Designing a minibinder against Enterococcus propanediol dehydratase

The binder covers a patch of helices and loops on propanediol dehydratase from Enterococcus, where prolines and other nonpolar side chains lie alongside a threonine, an arginine and an aspartate. It is a 65-residue minibinder that meets this surface with its first two helices.

Target sequence: MELELNVRPVVLIYHDNRSSTEDIQFVLYGMEEEKIPYSLEQKNFSTATEAAYVAANTSSLNVGIGYVNNEVVLHYKNLAPETPYQSIQRVVTCPPLILKNFGGNAARLVKGVPFKSIDPMEVKA

Starting binder sequence: SEAQLKRVFRHLLADVRDVAQQGSAKDRAMNRHSIKYWMEEAGDEYPDLYQAFSDLLALFDRLAQ

The two are predicted to dock like this:
């Protein structure tokens, strides 16, 4: 399988051409803190859910993230396409800790450990 | 950075009416939390932006009634 020797197992992140990766920097920090590798790739989808679904089913770690139309979505291989694990609307204005917990949850999904909360009422409590 | 705060303010302002009047309870709670978070990030360092976020929070609360 020589064509696959350079493909590393990563959480795959698809973002469209209208979505700046700077907006999700804290999502990336969350995965880095949990020591799970990721790859960012520009690929155009109409929704974040579709992007995340395709990413999850492409990733050898079975976890995908989509960032489209100011929404970020966490998905997993073989879930129903319209039922992702988590999503955040209005990413650009989202407080960094919530984005970081979302990214940590992508890594925790790889590890099979419990998620951190992304609910502002629970994080504030 | 000041540039980041200004960008965030523009996005919050653009969404303020729709979230306050047509958003779910979850959307309104998150939006209010976000406005307050960025107001505190502006803090004493950017007093004009602090005031702008404070005014936006008051507007949001008024529209959400």
């Amino acid at each position: 399988m020589e064509l696959e020797l350079n493909v590393r197992p990563v959480v795959l992140i698809y973002h469209d051409n209208r979505s700046s990766t700077e907006d999700i920097q804290f999502v990336l920090y969350g995965m880095e803190e949990e020591k799970i590798p990721y790859s960012l790739e520009q690929k155009n989808f109409s929704t974040a859910t579709e992007a995340a679904y395709v990413a999850a089913n492409t990733s050898s770690l079975n976890v995908g993230i989509g960032y489209v139309n100011n929404e970020v979505v966490l998905h997993y291989k073989n879930l129903a396409p319209e039922t992702p694990y988590q999503s955040i609307q209005r990413v650009v204005t989202c407080p960094p800790l919530i984005l970081k917990n979302f990214g940590g949850n992508a890594a925790r999904l790889v590890k099979g450990v419990p998620f951190k909360s992304i609910d502002p009422m629970e994080v504030k409590a | 950075s000041e540039a980041q705060l200004k960008r965030v303010f523009r996005h919050l302002l653009a969404d303020v009416r729709d979230v306050a009047q047509q958003g779910s309870a979850k959307d309104r709670a998150m939006n209010r939390h976000s406005i307050k978070y960025w107001m505190e990030e502006a803090g004493d360092e950017y007093p004009d932006l602090y005031q702008a976020f404070s005014d936006l929070l008051a507007l949001f609360d008024r529209l959400a009634q």

All structures here are computed, and every effect on binding is an estimate untested by experiment.

1. The binder's Y37, on helix 2, rests against the target's P95 and P96. Would the Y37I mutant be predicted to bind less well than the starting design? Yes, less well. Isoleucine keeps target P95 and reaches A125 but leaves P96, which suggests that a flat ring covers the adjacent prolines better than a short, branched chain.

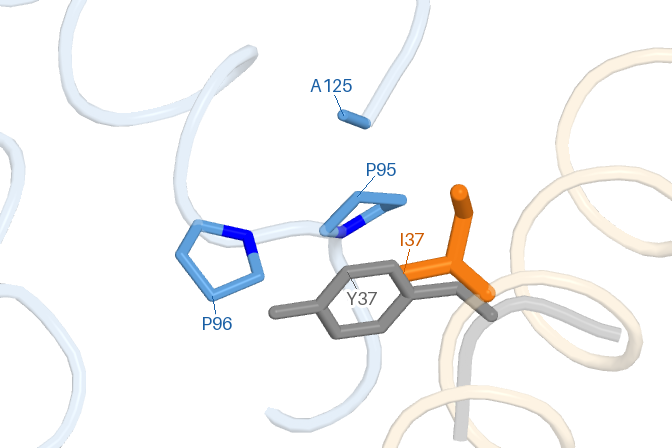
Y37I beside target P95, P96 and A125, with the old side chain gray, the new one orange and target residues blue. In every panel, a dashed line is a polar contact in that particular model; a bond that most other predictions lack is treated as absent in the text.

2. The binder's W38 hydrogen-bonds to the backbone of target T93 and lies against P96. Tighter or looser binding after W38L? Much looser, by prediction. The mutant cannot be placed reliably on the target, so its contacts are unknown. Leucine lacks both the indole NH and the broad ring, and either loss could matter.

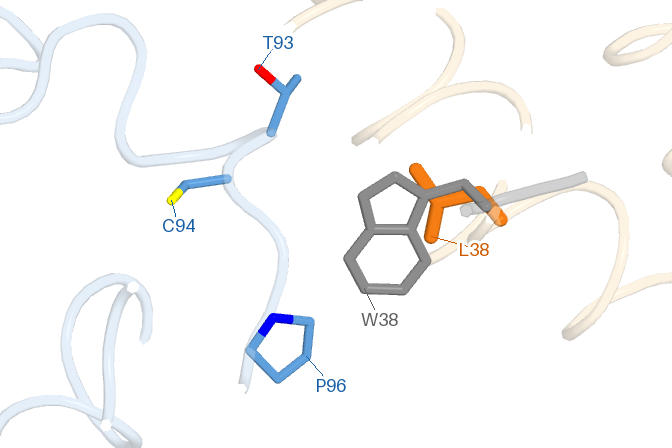
W38L with target T93, C94 and P96.

3. The binder's H33 touches target P95 and P120, while its S34 hydrogen-bonds to the backbone of target T93. Would you expect H33N with S34T to destabilize the complex? Yes, it is likely destabilized. N33 trades the prolines for target M121, and T34 touches T93 without the hydrogen bond. Binder Y37 gains target A125, but binder V19 and D27 lose target R90. Either substitution could be responsible.

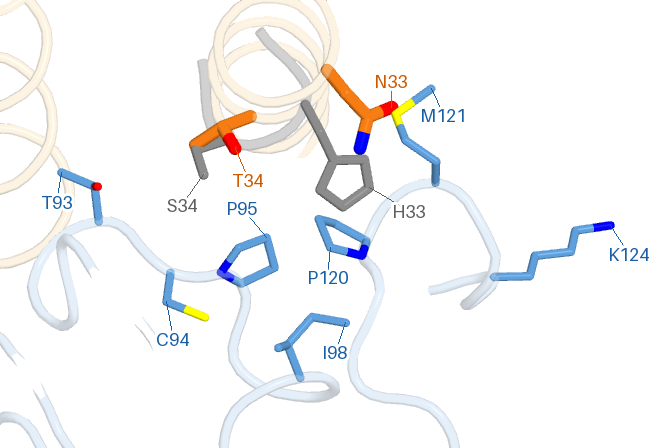
H33N and S34T with target residues including T93, P95, P120 and M121.

4. On helix 2, the binder's D27 forms a salt bridge with target R90. Is D27A expected to enhance or reduce affinity? Neither: the prediction is about the same, and the starting design stays. Alanine only grazes R90, so the bridge seems to add little, perhaps because pairing the charges barely repays the cost of taking water from them.

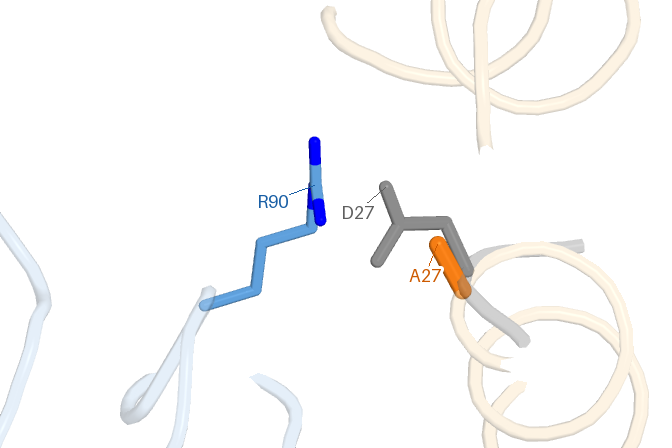
D27A with target R90.

5. The binder's M30, also on helix 2, nestles against target I98 and P120. If M30K were made, would binding suffer? Yes, predicted binding suffers. Lysine keeps P120 but loses I98. Binder H11 also leaves target T93, and the bridge from binder D27 to target R90 breaks. A charged tip probably suits this nonpolar spot less well than methionine's thioether.

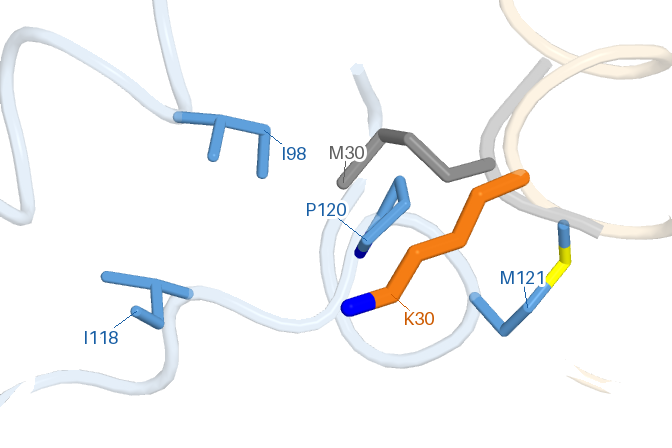
M30K with target I98, I118, P120 and M121.

6. D27Y replaces the binder aspartate that pairs with target R90. Would you keep this mutant or drop it? Drop it; modeled binding suffers badly. Tyrosine gives up the bridge to lean on target Q89 and hydrogen-bond to it, while binder H11 loses target T93. Since alanine removes the same bridge harmlessly, the likelier trouble is a bulky ring disturbing the fit.

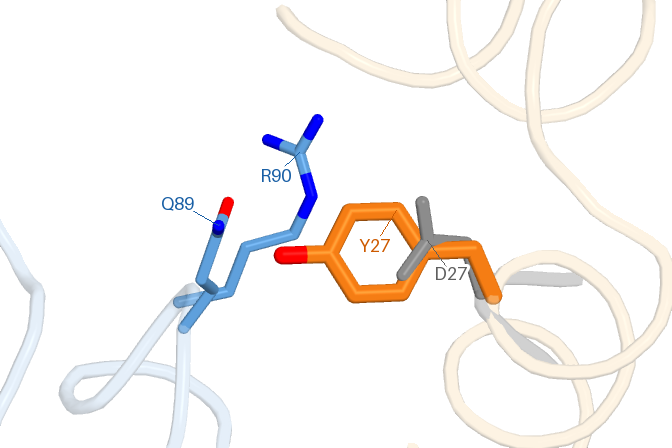
D27Y with target Q89 and R90.

7. The binder's H33 lies against target P95 and P120. Would the H33F mutant bind less well than the best design so far? No, it is predicted to bind better, and H33F is carried forward. Phenylalanine touches the same prolines, and its nonpolar ring probably matches them better than polar imidazole does. The gain comes although binder S34 loses its hydrogen bond to target T93.

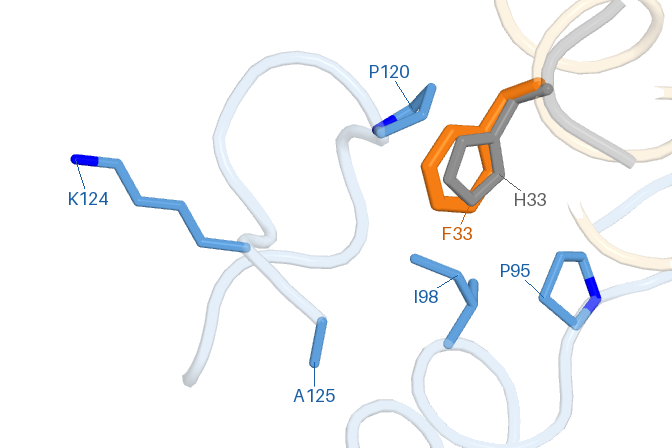
H33F with target residues including P95, I98 and P120.

8. On helix 1, the binder's V19 sits against target R90. Tighter or looser binding after V19M? Far looser in the model. Methionine still touches R90, and binder S34 regains its bond to target T93, but binder D15 loses a salt bridge with R90. The longer chain may nudge the arginine out of a favorable position.

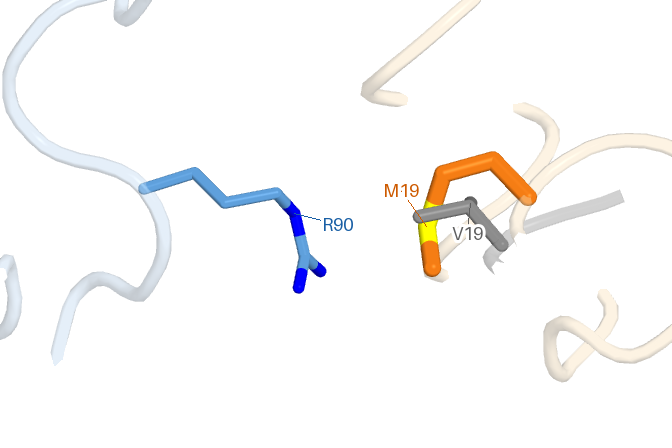
V19M with target R90.

9. In the best design so far, F33 covers target P95 and P120. Would you expect F33S to destabilize the complex? Yes, a less stable complex is predicted. Serine reaches only P120. Binder S34 recovers its bond to target T93 but leaves P95, and binder W38 leaves target P96. A small polar side chain probably covers too little of the prolines.

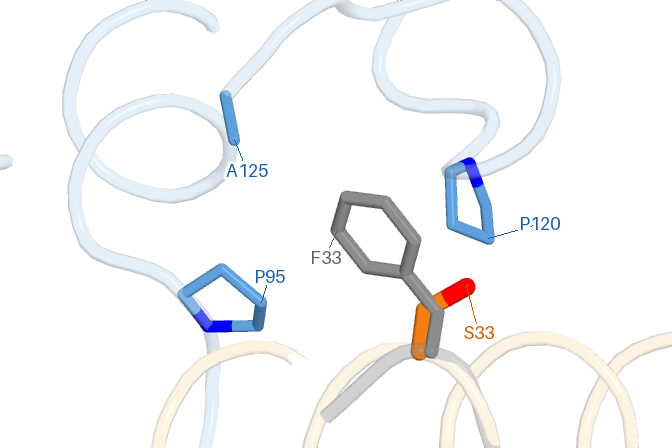
F33S with target P95, P120 and A125.

10. The ring of binder Y37 lies on target P95 and P96. Is Y37Q expected to enhance or reduce affinity? It is expected to reduce it sharply. Glutamine retains both prolines and hydrogen-bonds to the backbone of target L97. Binder S1 and Q4 gain hydrogen bonds to target E22, while binder V19 loses target R90. The binder appears to shift, and the new polar contacts may be poor compensation for an aromatic face.

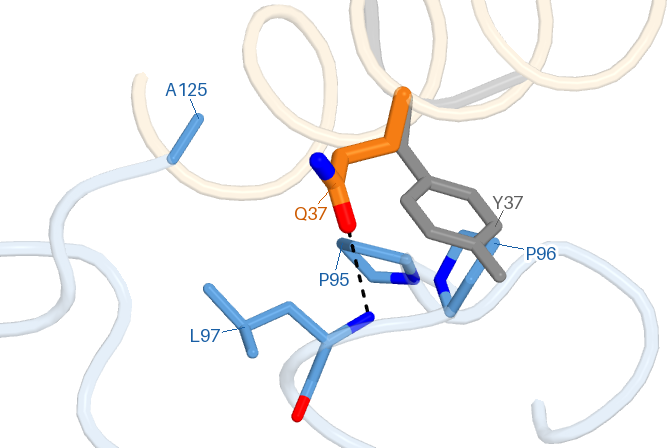
Y37Q with target P95, P96, L97 and A125, the old binder superimposed on the new pose.

11. The binder's F33 contacts target P95 and P120. If F33L were made, would binding suffer? No, computed binding improves, making this the best design so far. Leucine holds both prolines and adds target A125. Binder A29 meets target P120 and binder S34 bonds to target T93 again, though binder W38 loses target P96. Leucine may supply nonpolar contact in a smaller shape that lets helix 2 settle more comfortably.

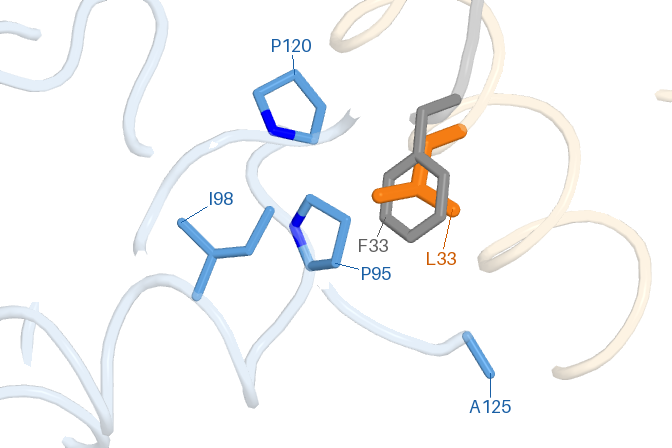
F33L with target P95, I98, P120 and A125.

12. Neither L13 on the binder's helix 1 nor D61 on its helix 3 makes lasting contact with the target. Would you keep or drop a mutant carrying L13K and D61E? Keep it; predicted binding improves, and both substitutions go forward. The new residues have no consistent target partner either, so contacts do not explain the gain, and neither can be credited alone.

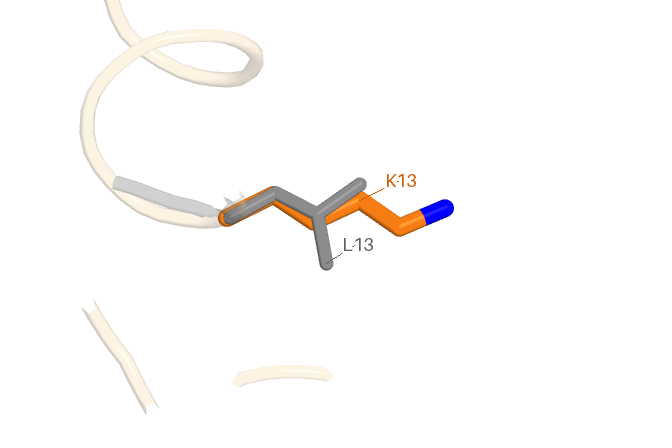
L13K, with no target residue near enough to be drawn.

13. Binder M30 touches target I98 and P120, and binder Y37 touches target P95 and P96. Would a mutant with M30V and Y37W bind less well than the best design so far? Yes, far less well, by prediction. V30 keeps only P120, while W37 holds its prolines and adds target A125. Binder H11, V19 and K26 lose target T93, R90 and P120, respectively. Valine may be too short or tryptophan too large, but the effects cannot be separated.

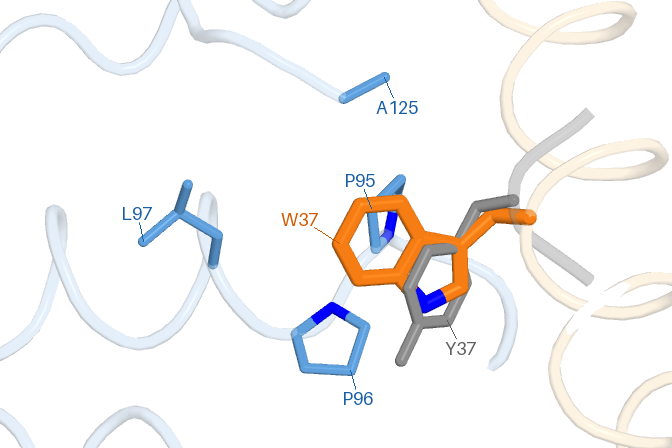
Y37W with target P95, P96, L97 and A125.

14. On helix 1, binder R7 forms a salt bridge with target D23 and leans on V92, while on helix 2, binder Y37 covers target P95 and P96. Tighter or looser binding after R7F with Y37I? Much looser binding is predicted. F7 keeps V92 without the bridge, and I37 keeps only P95, although binder W38 regains target P96. Y37I is unfavorable alone in the starting design, so any added cost of losing the bridge is uncertain.

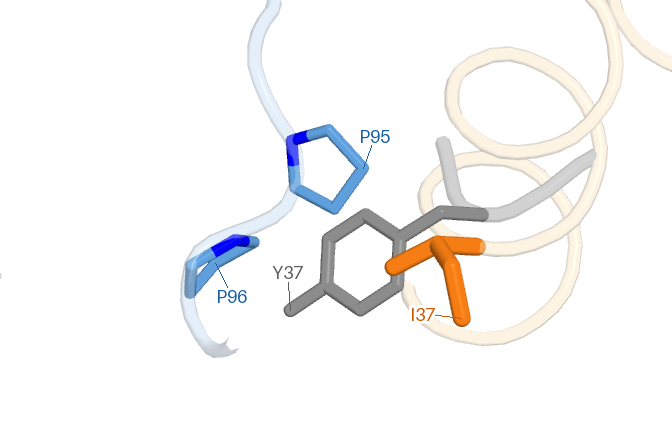
Y37I with target P95 and P96.

15. The binder's V19 offers target R90 a small nonpolar surface. Would you expect V19H to destabilize the complex? Yes, it is likely destabilized. Histidine stays against R90 and even adds a hydrogen bond to it, so the contacts alone do not explain the loss. A larger, polar ring may fit less comfortably than valine.

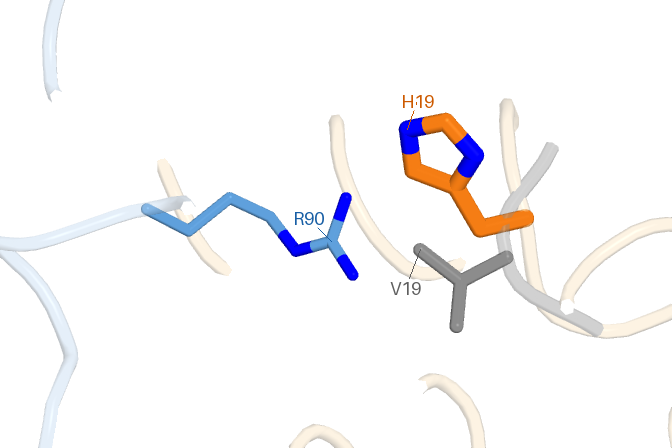
V19H with target R90.

16. V19D puts a negative charge where the binder's valine meets target R90. Is it expected to enhance or reduce affinity? It is expected to reduce it greatly. D19 forms a salt bridge with R90, while binder D27 loses its own. That loss alone seems cheap, given D27A. More plausibly, the new carboxylate sacrifices nonpolar contact and repels binder D15 and D27.

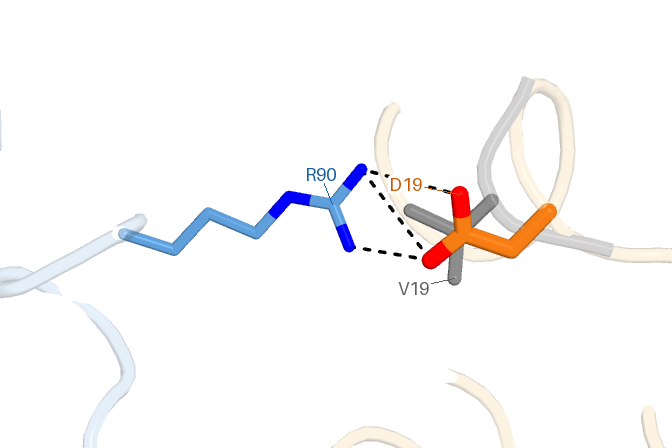
V19D with target R90.

The best design overall is mutant 12, which differs from the start by L13K, H33L and D61E. It is predicted to bind far better than the starting design, and its interface is modeled with confidence.

Final binder sequence: SEAQLKRVFRHLKADVRDVAQQGSAKDRAMNRLSIKYWMEEAGDEYPDLYQAFSDLLALFERLAQ

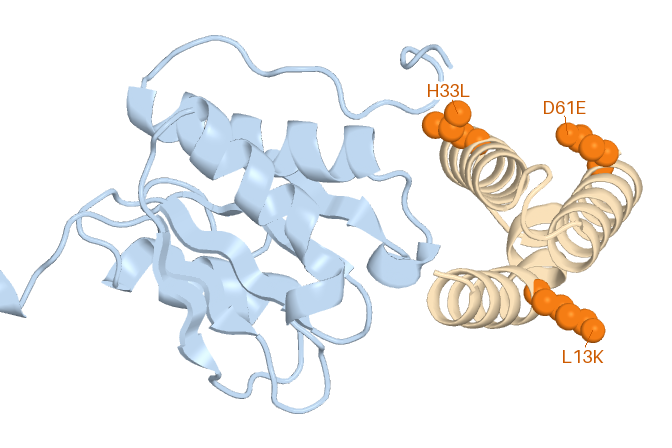
The final complex, with the target pale blue, the binder pale orange and the side chains that differ from the start as orange spheres.

The predictions favor a helix 2 that covers the target's prolines with well-fitted, largely nonpolar side chains. At binder position 33, against target P95 and P120, leucine does best, and phenylalanine beats histidine and serine. Binder M30 is favored against target I98 and P120, binder Y37 over target P95 and P96, and binder W38 at the backbone of target T93. Binder S34 also bonds to that backbone, though a design can improve without this bond.

On helix 1, the predictions favor compact V19 beside target R90 over longer, polar or acidic replacements. Keeping binder R7 paired with target D23 looks prudent, though it is never changed alone. Binder V8, H11 and L12 adjoin target T93, and binder D15 pairs with target R90, but none is varied. Binder K13 and E61 help as a pair, for reasons unknown.

The models argue against giving up the aromatic rings at binder positions 37 and 38, placing lysine at 30, or adding a bulky ring at 27, where aspartate and alanine serve about equally. On this surface, a new hydrogen bond or salt bridge is by itself a poor guide to predicted binding.